# Mutating a Minibinder Against an Aquitalea NifX Family Protein

The starting design was a 69-residue minibinder that rested two helices against a putative Fe-Mo cluster-binding NifX family protein from Aquitalea. No binder here was made or tested; all structures and binding effects were computed.

Target sequence: MPTEIKIAIASQNRRTVSPHAGKCAHFWLLDSADGSCRSLLLSPAQLLCQGGDLADHPLRGVDVLLAASAGQALAQRLQQLGITLSLTTESEPQAAARQWLAGRRATPCQPGKGRCQSITGRT

Starting binder: PSQAEFEARYLENERYFRRLLAKKIARAKSPEEAAEIDEESYDLFEEAFFASFRRGSPNLPEELRLLLQ

Folding the sequences together gives this model.
């Protein structure tokens, strides 16, 4: 049976995938099981750059977070929480999610070309 | 404030900010310049909104007008 995948997409302006996921207040939450897509707005204390405990965080339980960029400290924290960080050059949020979902069935990016599911953060 | 109150205030001020942003973007000379303006302006909006929200300041609309002139 297909596993439900919960995707968070950093989208500060609600229209494009944002860089700097740690300071982004707005995320699209997409659920692969029913195709739903919901708006999530973080308060200042909930911004990912704040380093707070994610136990009560609105992004708790998300499987993958998509963004154009993210800092290394955030990438490490997400990994420790079981959230896959995936960087994308796709600017449209739903297209980025579709692309990630399509890629999860393919062999991991073994030649170092194009986008991979690796974390590349410098900020 | 409750999460619902925070969200309502954010969305109300974002609606006003988007009107200001549209005027600034109308002067952009290319889609690339428009995207840069959009990104920079949203950073300014969020910083101003969060600072205003912490202070309880009623002056956010005027601050946004100055930031986006």
């Amino acid at each position: 049976m297909p596993t439900e995948i919960k995707i968070a997409i950093a989208s500060q302006n609600r229209r494009t995938v944002s860089p700097h996921a740690g300071k982004c207040a707005h995320f699209w939450l997409l659920d692969s099981a029913d195709g739903s897509c919901r708006s999530l707005l973080l308060s200042p204390a909930q911004l990912l750059c704040q380093g707070g405990d994610l136990a009560d965080h609105p992004l708790r339980g998300v499987d993958v977070l998509l963004a154009a960029s993210a800092g290394q400290a955030l990438a490490q924290r997400l990994q420790q929480l079981g959230i896959t960080l995936s960087l994308t050059t796709e600017s449209e949020p739903q297209a980025a999610a579709r692309q990630w979902l399509a890629g999860r069935r393919a062999t991991p990016c073994q030649p170092g070309k194009g986008r991979c599911q690796s974390i590349t953060g410098r900020t | 404030p409750s999460q619902a109150e925070f969200e309502a205030r954010y969305l109300e001020n974002e609606r006003y900010f988007r009107r200001l942003l549209a005027k600034k973007i109308a002067r952009a000379k290319s889609p690339e310049e428009a995207a840069e303006i959009d990104e920079e302006s949203y950073d300014l909006f969020e910083e101003a909104f969060f600072a205003s929200f912490r202070r309880g300041s009623p002056n956010l609309p005027e601050e946004l007008r100055l930031l986006l002139q």

On the binder's first helix, F6, E7 and Y10 gathered around target strand residue L41, while E14 and R18 faced the target's Q12–R15 loop. The second helix met that loop through D38, Y42, D43 and E46, and set F50 against target A25, P44 and L47.

Each round mutated the best binder so far, called the parent, and compared the variant with it.

## Round 1: F6E

Binder F6 lay against target L41, L42, S43 and P44. The predicted effect of F6E was to reduce binding sharply, and no reliable pose emerged. A charged carboxylate was probably a poor substitute for a ring on this largely nonpolar patch.

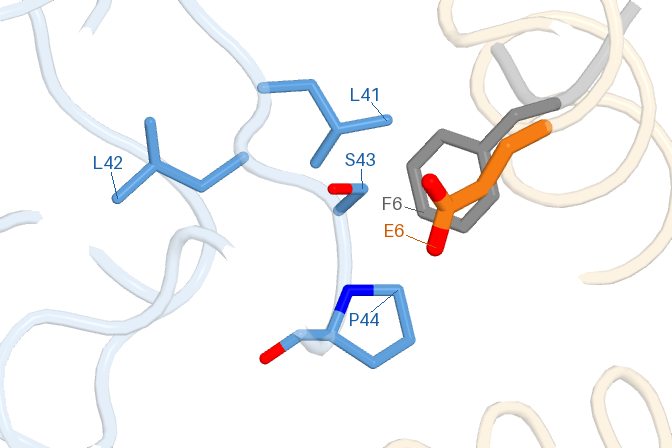
F6E overlaid on the parent's pose near target L41–P44, with the old side chain gray, the new one orange and target residues blue. In every panel, a dashed line is a polar contact in that particular model; some don't hold up in repeat predictions, and the text doesn't count them.

## Round 2: E7K

Binder E7 leaned on target L41. When introduced, E7K severely impaired modelled binding, leaving the binder's placement uncertain. The lost packing alone did not explain this, though a positive charge may have been unwelcome with target R14 and R15 on the same face.

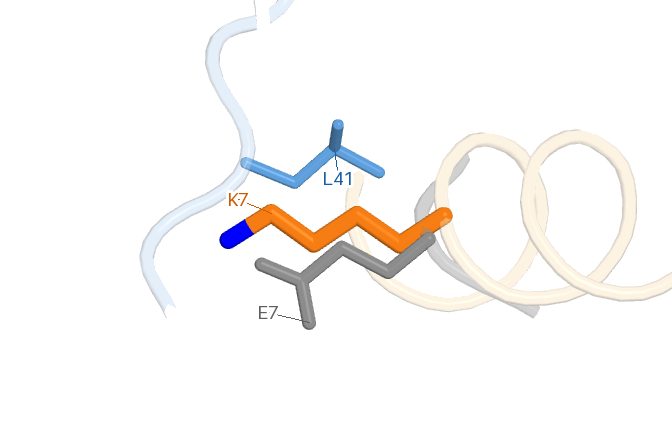
E7K beside target L41.

## Round 3: R18E

Binder R18, on the first helix, hydrogen-bonded to the backbone of target N13 and sat near target R14 and R15. For predicted binding, R18E was beneficial, and the variant became the parent. The glutamate only grazed N13, so the gain likely came from removing repulsion between arginines, which could outweigh a hydrogen bond.

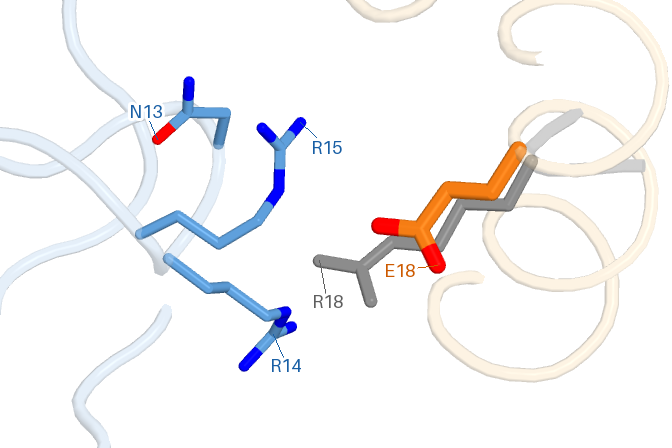
R18E near target N13, R14 and R15.

## Round 4: Y42W

Binder Y42 packed against target Q12 and N13. Y42W merits a look because it weakened computed binding while preserving those contacts. The contacts did not account for the loss; perhaps the larger ring fitted the loop less well.

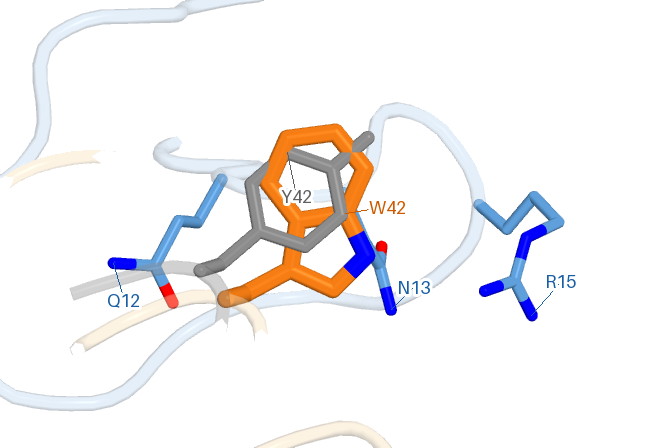
Y42W with target Q12, N13 and R15.

## Round 5: E39D

Binder E39 rested on target P19. In silico, E39D left affinity about the same, and the parent was retained. The shorter aspartate gave up P19 and just brushed target Q12, suggesting that the proline contact contributed little.

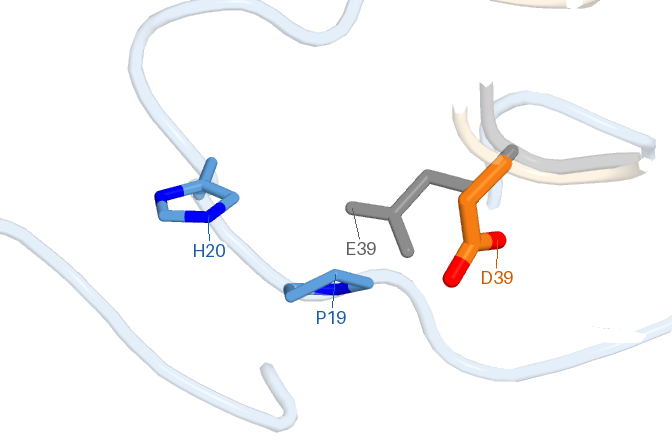
E39D near target P19 and H20.

## Round 6: Y42W and E46F

Binder Y42 covered target Q12 and N13, and binder E46 both packed against Q12 and hydrogen-bonded to it. Predicted engagement by the Y42W/E46F variant waned drastically, with no dependable pose. Y42W alone had cost less, so phenylalanine probably added to the damage, perhaps because it could not hydrogen-bond.

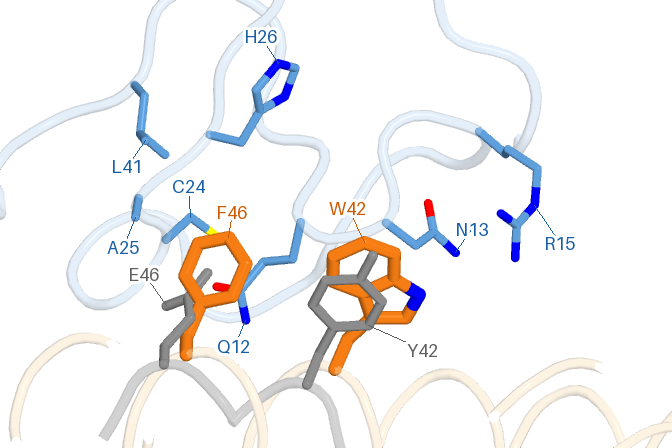
Y42W and E46F around target Q12, N13, A25 and L41.

## Round 7: Y10S

Binder Y10 packed on target L41. What Y10S did to predicted binding was cut it steeply, and the complex had no clear arrangement. Serine retained a hydroxyl but was presumably too small to cover the leucine.

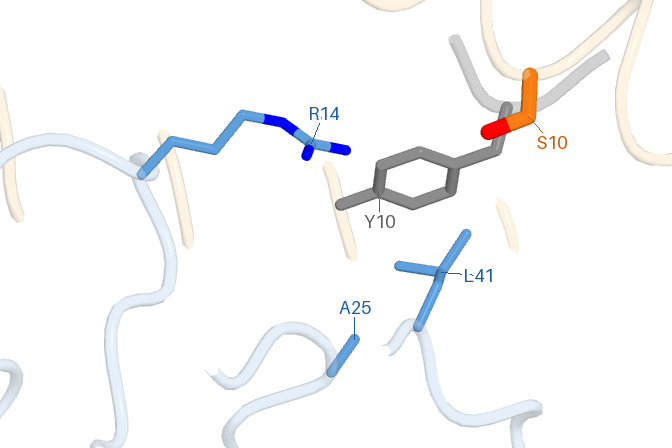
Y10S overlaid on the parent's pose near target R14, A25 and L41.

## Round 8: E14R

Binder E14 lay against target R14 and formed a salt bridge with it. In this binder, E14R greatly impaired computed binding and yielded no trustworthy pose. It likely turned attraction into repulsion, the reverse of round 3.

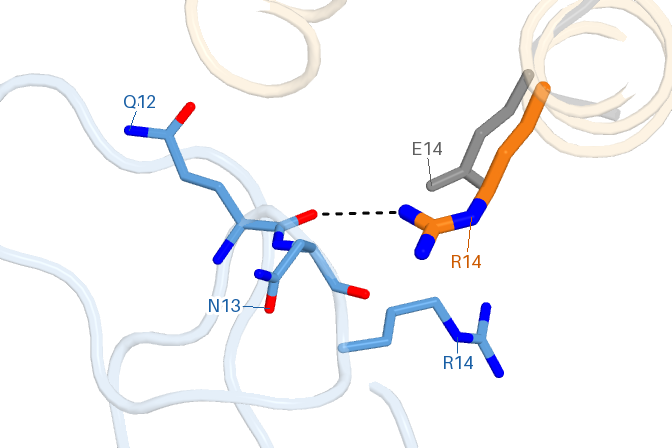
E14R facing target Q12, N13 and R14.

## Round 9: Y42Q

Binder Y42 still sat on target Q12 and N13. For modelled binding, Y42Q was very harmful, and no convincing pose was found. An amide might seem a natural partner for these polar residues, but they apparently needed the broad face of a ring.

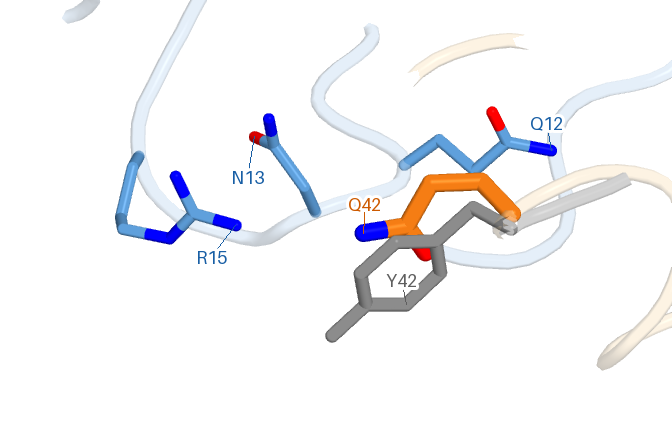
Y42Q overlaid on the parent's pose beside target Q12, N13 and R15.

## Round 10: F6V

Binder F6 spanned target L41 through P44. F6V is instructive because it lowered predicted affinity despite staying hydrophobic. Valine scarcely reached L41, and elsewhere binder E14 lost its packing on target R14 and binder D38 its hydrogen bond to target N13. Reach seemed to matter as well as nonpolar character.

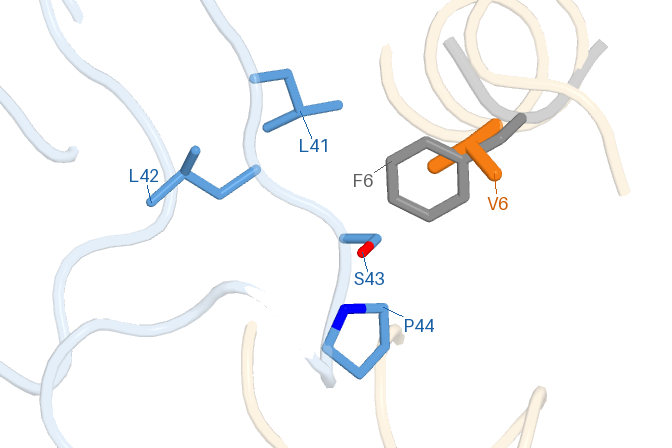
F6V against target L41, L42, S43 and P44.

## Round 11: F6M and Y42W

Binder F6 contacted target L41–P44, and binder Y42 contacted target Q12 and N13. In silico, F6M with Y42W lowered affinity drastically, leaving no reliable pose. The drop exceeded that of Y42W alone, so disturbing both aromatic contacts may have compounded the loss.

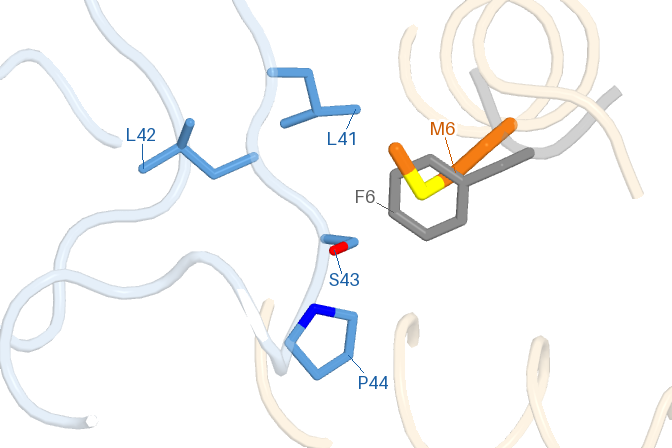
The F6M mutation of this pair, near target L41–P44.

## Round 12: Y42N

The ring of binder Y42 lay over target Q12 and N13. Modelled engagement by the Y42N variant fell steeply, and its position could not be settled. Like glutamine, asparagine probably offered too little packing surface.

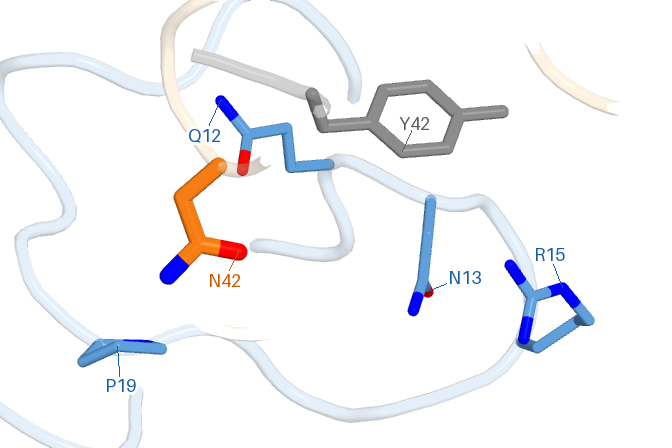
Y42N overlaid on the parent's pose near target Q12, N13, R15 and P19.

## Round 13: E32G and A35R

Neither E32 nor A35, on the binder's second helix, had a steady target contact. The predicted effect of E32G with A35R was to improve binding, and both were carried forward.

Binder G32 stayed clear of the target, and R35 only skimmed target S91. Elsewhere, binder E18 gained a salt bridge with target R15, D38 packed on target N13, and E39 traded target P19 for a hydrogen bond to T16. Binder E14 lost its packing on target R14. A subtle reseating against the loop may explain the gain, but neither mutation could be credited alone.

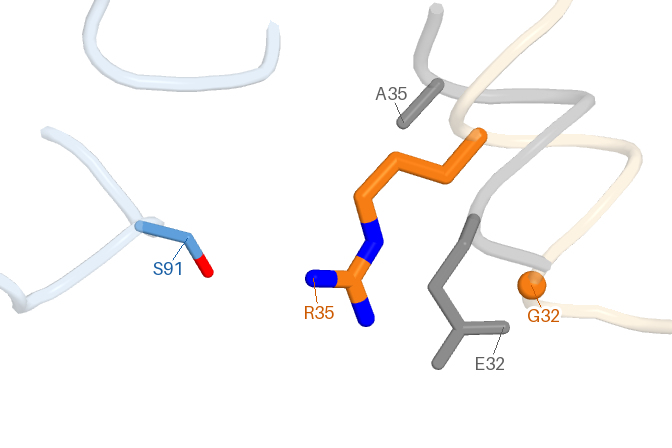
E32G and A35R, with target S91.

## Round 14: Y42W

In the new parent, binder Y42 still met target Q12 and N13. Introduced here, Y42W impaired predicted binding. Tryptophan touched the same residues, but the new contacts of binder E18, D38 and E39 disappeared, as though its bulk had shifted the binder against the loop.

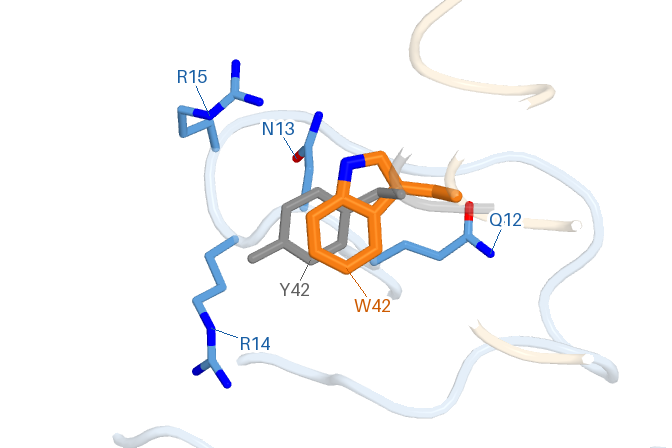
Y42W alongside target Q12, N13, R14 and R15.

## Round 15: E46K

Binder E46 packed on target Q12 and A25, hydrogen-bonding to Q12 and to the A25 backbone. For computed binding, E46K was beneficial, and this variant became the parent.

Lysine kept the packing and hydrogen-bonded to the backbone of target K23, while binder Y10 gained a hydrogen bond to target Q12. Binder D43 lost its hydrogen bond to Q12 and salt bridge with K23, and binder F53 left target P44. These trades did not clearly explain the gain, though lysine's long chain could plausibly pack while its amine reached a backbone carbonyl.

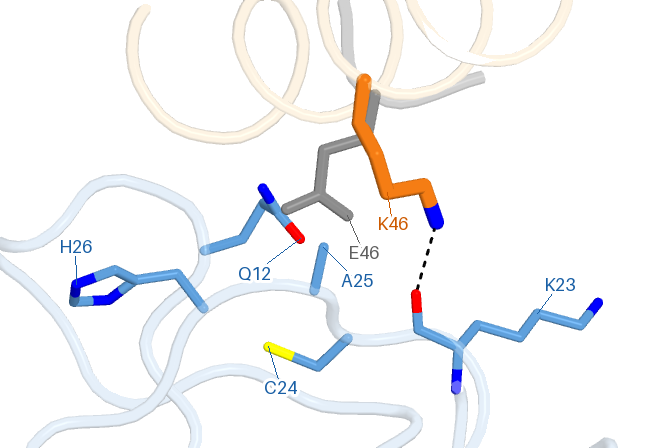
E46K among target Q12, K23, C24, A25 and H26.

## Round 16: Y42W

Binder Y42, now a helical turn from K46, packed on target Q12 and N13. Y42W deserves another look because here it reduced predicted binding severely. Its own contacts survived, but binder D38 stopped packing on N13 and binder E39 lost its hydrogen bond to target T16. Again, the larger ring seemed to unsettle neighboring contacts.

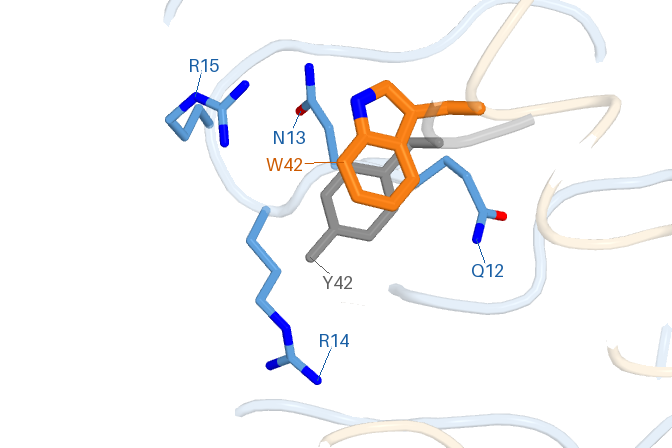
Y42W in the K46 parent, with target Q12–R15.

## Round 17: F6M

Binder F6 continued to cover target L41–P44. In silico, F6M lowered affinity. Methionine reached L41 and S43 but missed L42 and P44, and the loop contacts gained in round 13 were lost. A flexible chain apparently could not replace the flat ring.

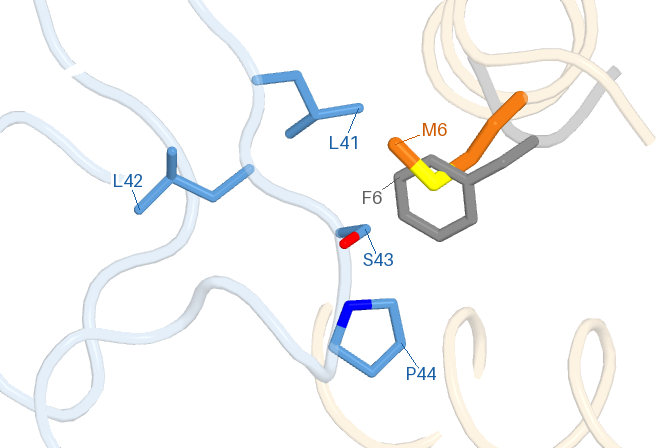
F6M beside target L41, L42, S43 and P44.

## Round 18: Y10S

Binder Y10 now both packed on target L41 and hydrogen-bonded to target Q12. Computed engagement by the Y10S variant waned sharply, with no credible pose. As in round 7, serine was probably too short, and here it also had a hydrogen bond to replace.

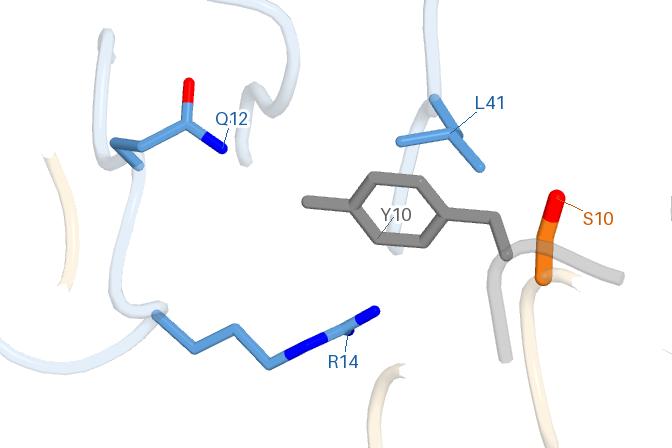
Y10S overlaid on the parent's pose near target Q12, R14 and L41.

## Round 19: E14Q and K46E

Binder E14 formed a salt bridge with target R14, while binder K46 packed on target Q12 and A25 and bonded to the K23 backbone. What E14Q with K46E did to predicted binding was reduce it greatly.

Binder Q14 held R14 by only a hydrogen bond, and E46 regained its bonds to Q12 and the A25 backbone. Binder D43 recovered its bond to Q12 as Y10 lost its own, and E39 moved from target T16 back to P19. Losing the salt bridge and undoing round 15 probably both contributed, but their shares were not separated.

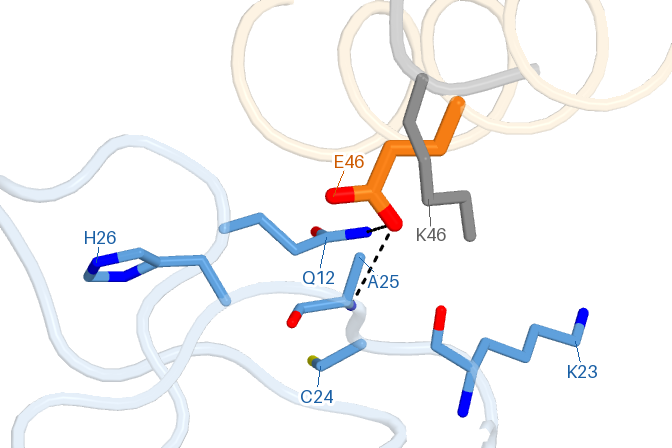
The K46E mutation of this pair, near target Q12, K23 and A25.

## The final design

The best binder was the round 15 variant, carrying R18E, E32G, A35R and E46K. It was predicted to bind far better than the starting design, with a confidently modelled interface.

Final binder: PSQAEFEARYLENERYFERLLAKKIARAKSPGEAREIDEESYDLFKEAFFASFRRGSPNLPEELRLLLQ

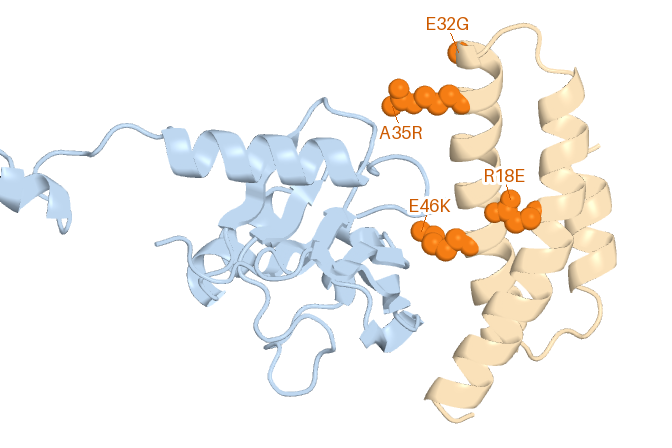
The final complex, with the target pale blue, the binder pale orange and side chains that differ from the start as orange spheres.

## What this target wants

The predictions favored aromatic side chains at three binder positions: F6 over target L41–P44, Y10 between target L41 and Q12, and Y42 on target Q12 and N13. Every replacement tried there fared worse, including methionine at 6 and the larger tryptophan at 42. Binder Q3, bonded to the target L41 backbone, and F50, against target A25, P44 and L47, also supported the interface but were never varied.

Facing target R14 and R15, the predictions favored acidic residues, with binder E14, E18 and D38 forming salt bridges. They argued against arginine at binder positions 14 and 18 and lysine at 7. Charge preference was local, however: at binder position 46, lysine was preferred to glutamate, packing on target Q12 and A25 and reaching the K23 backbone. Position 39 tolerated aspartate before its glutamate bonded to target T16, and the peripheral G32 and R35 were supported only as a pair.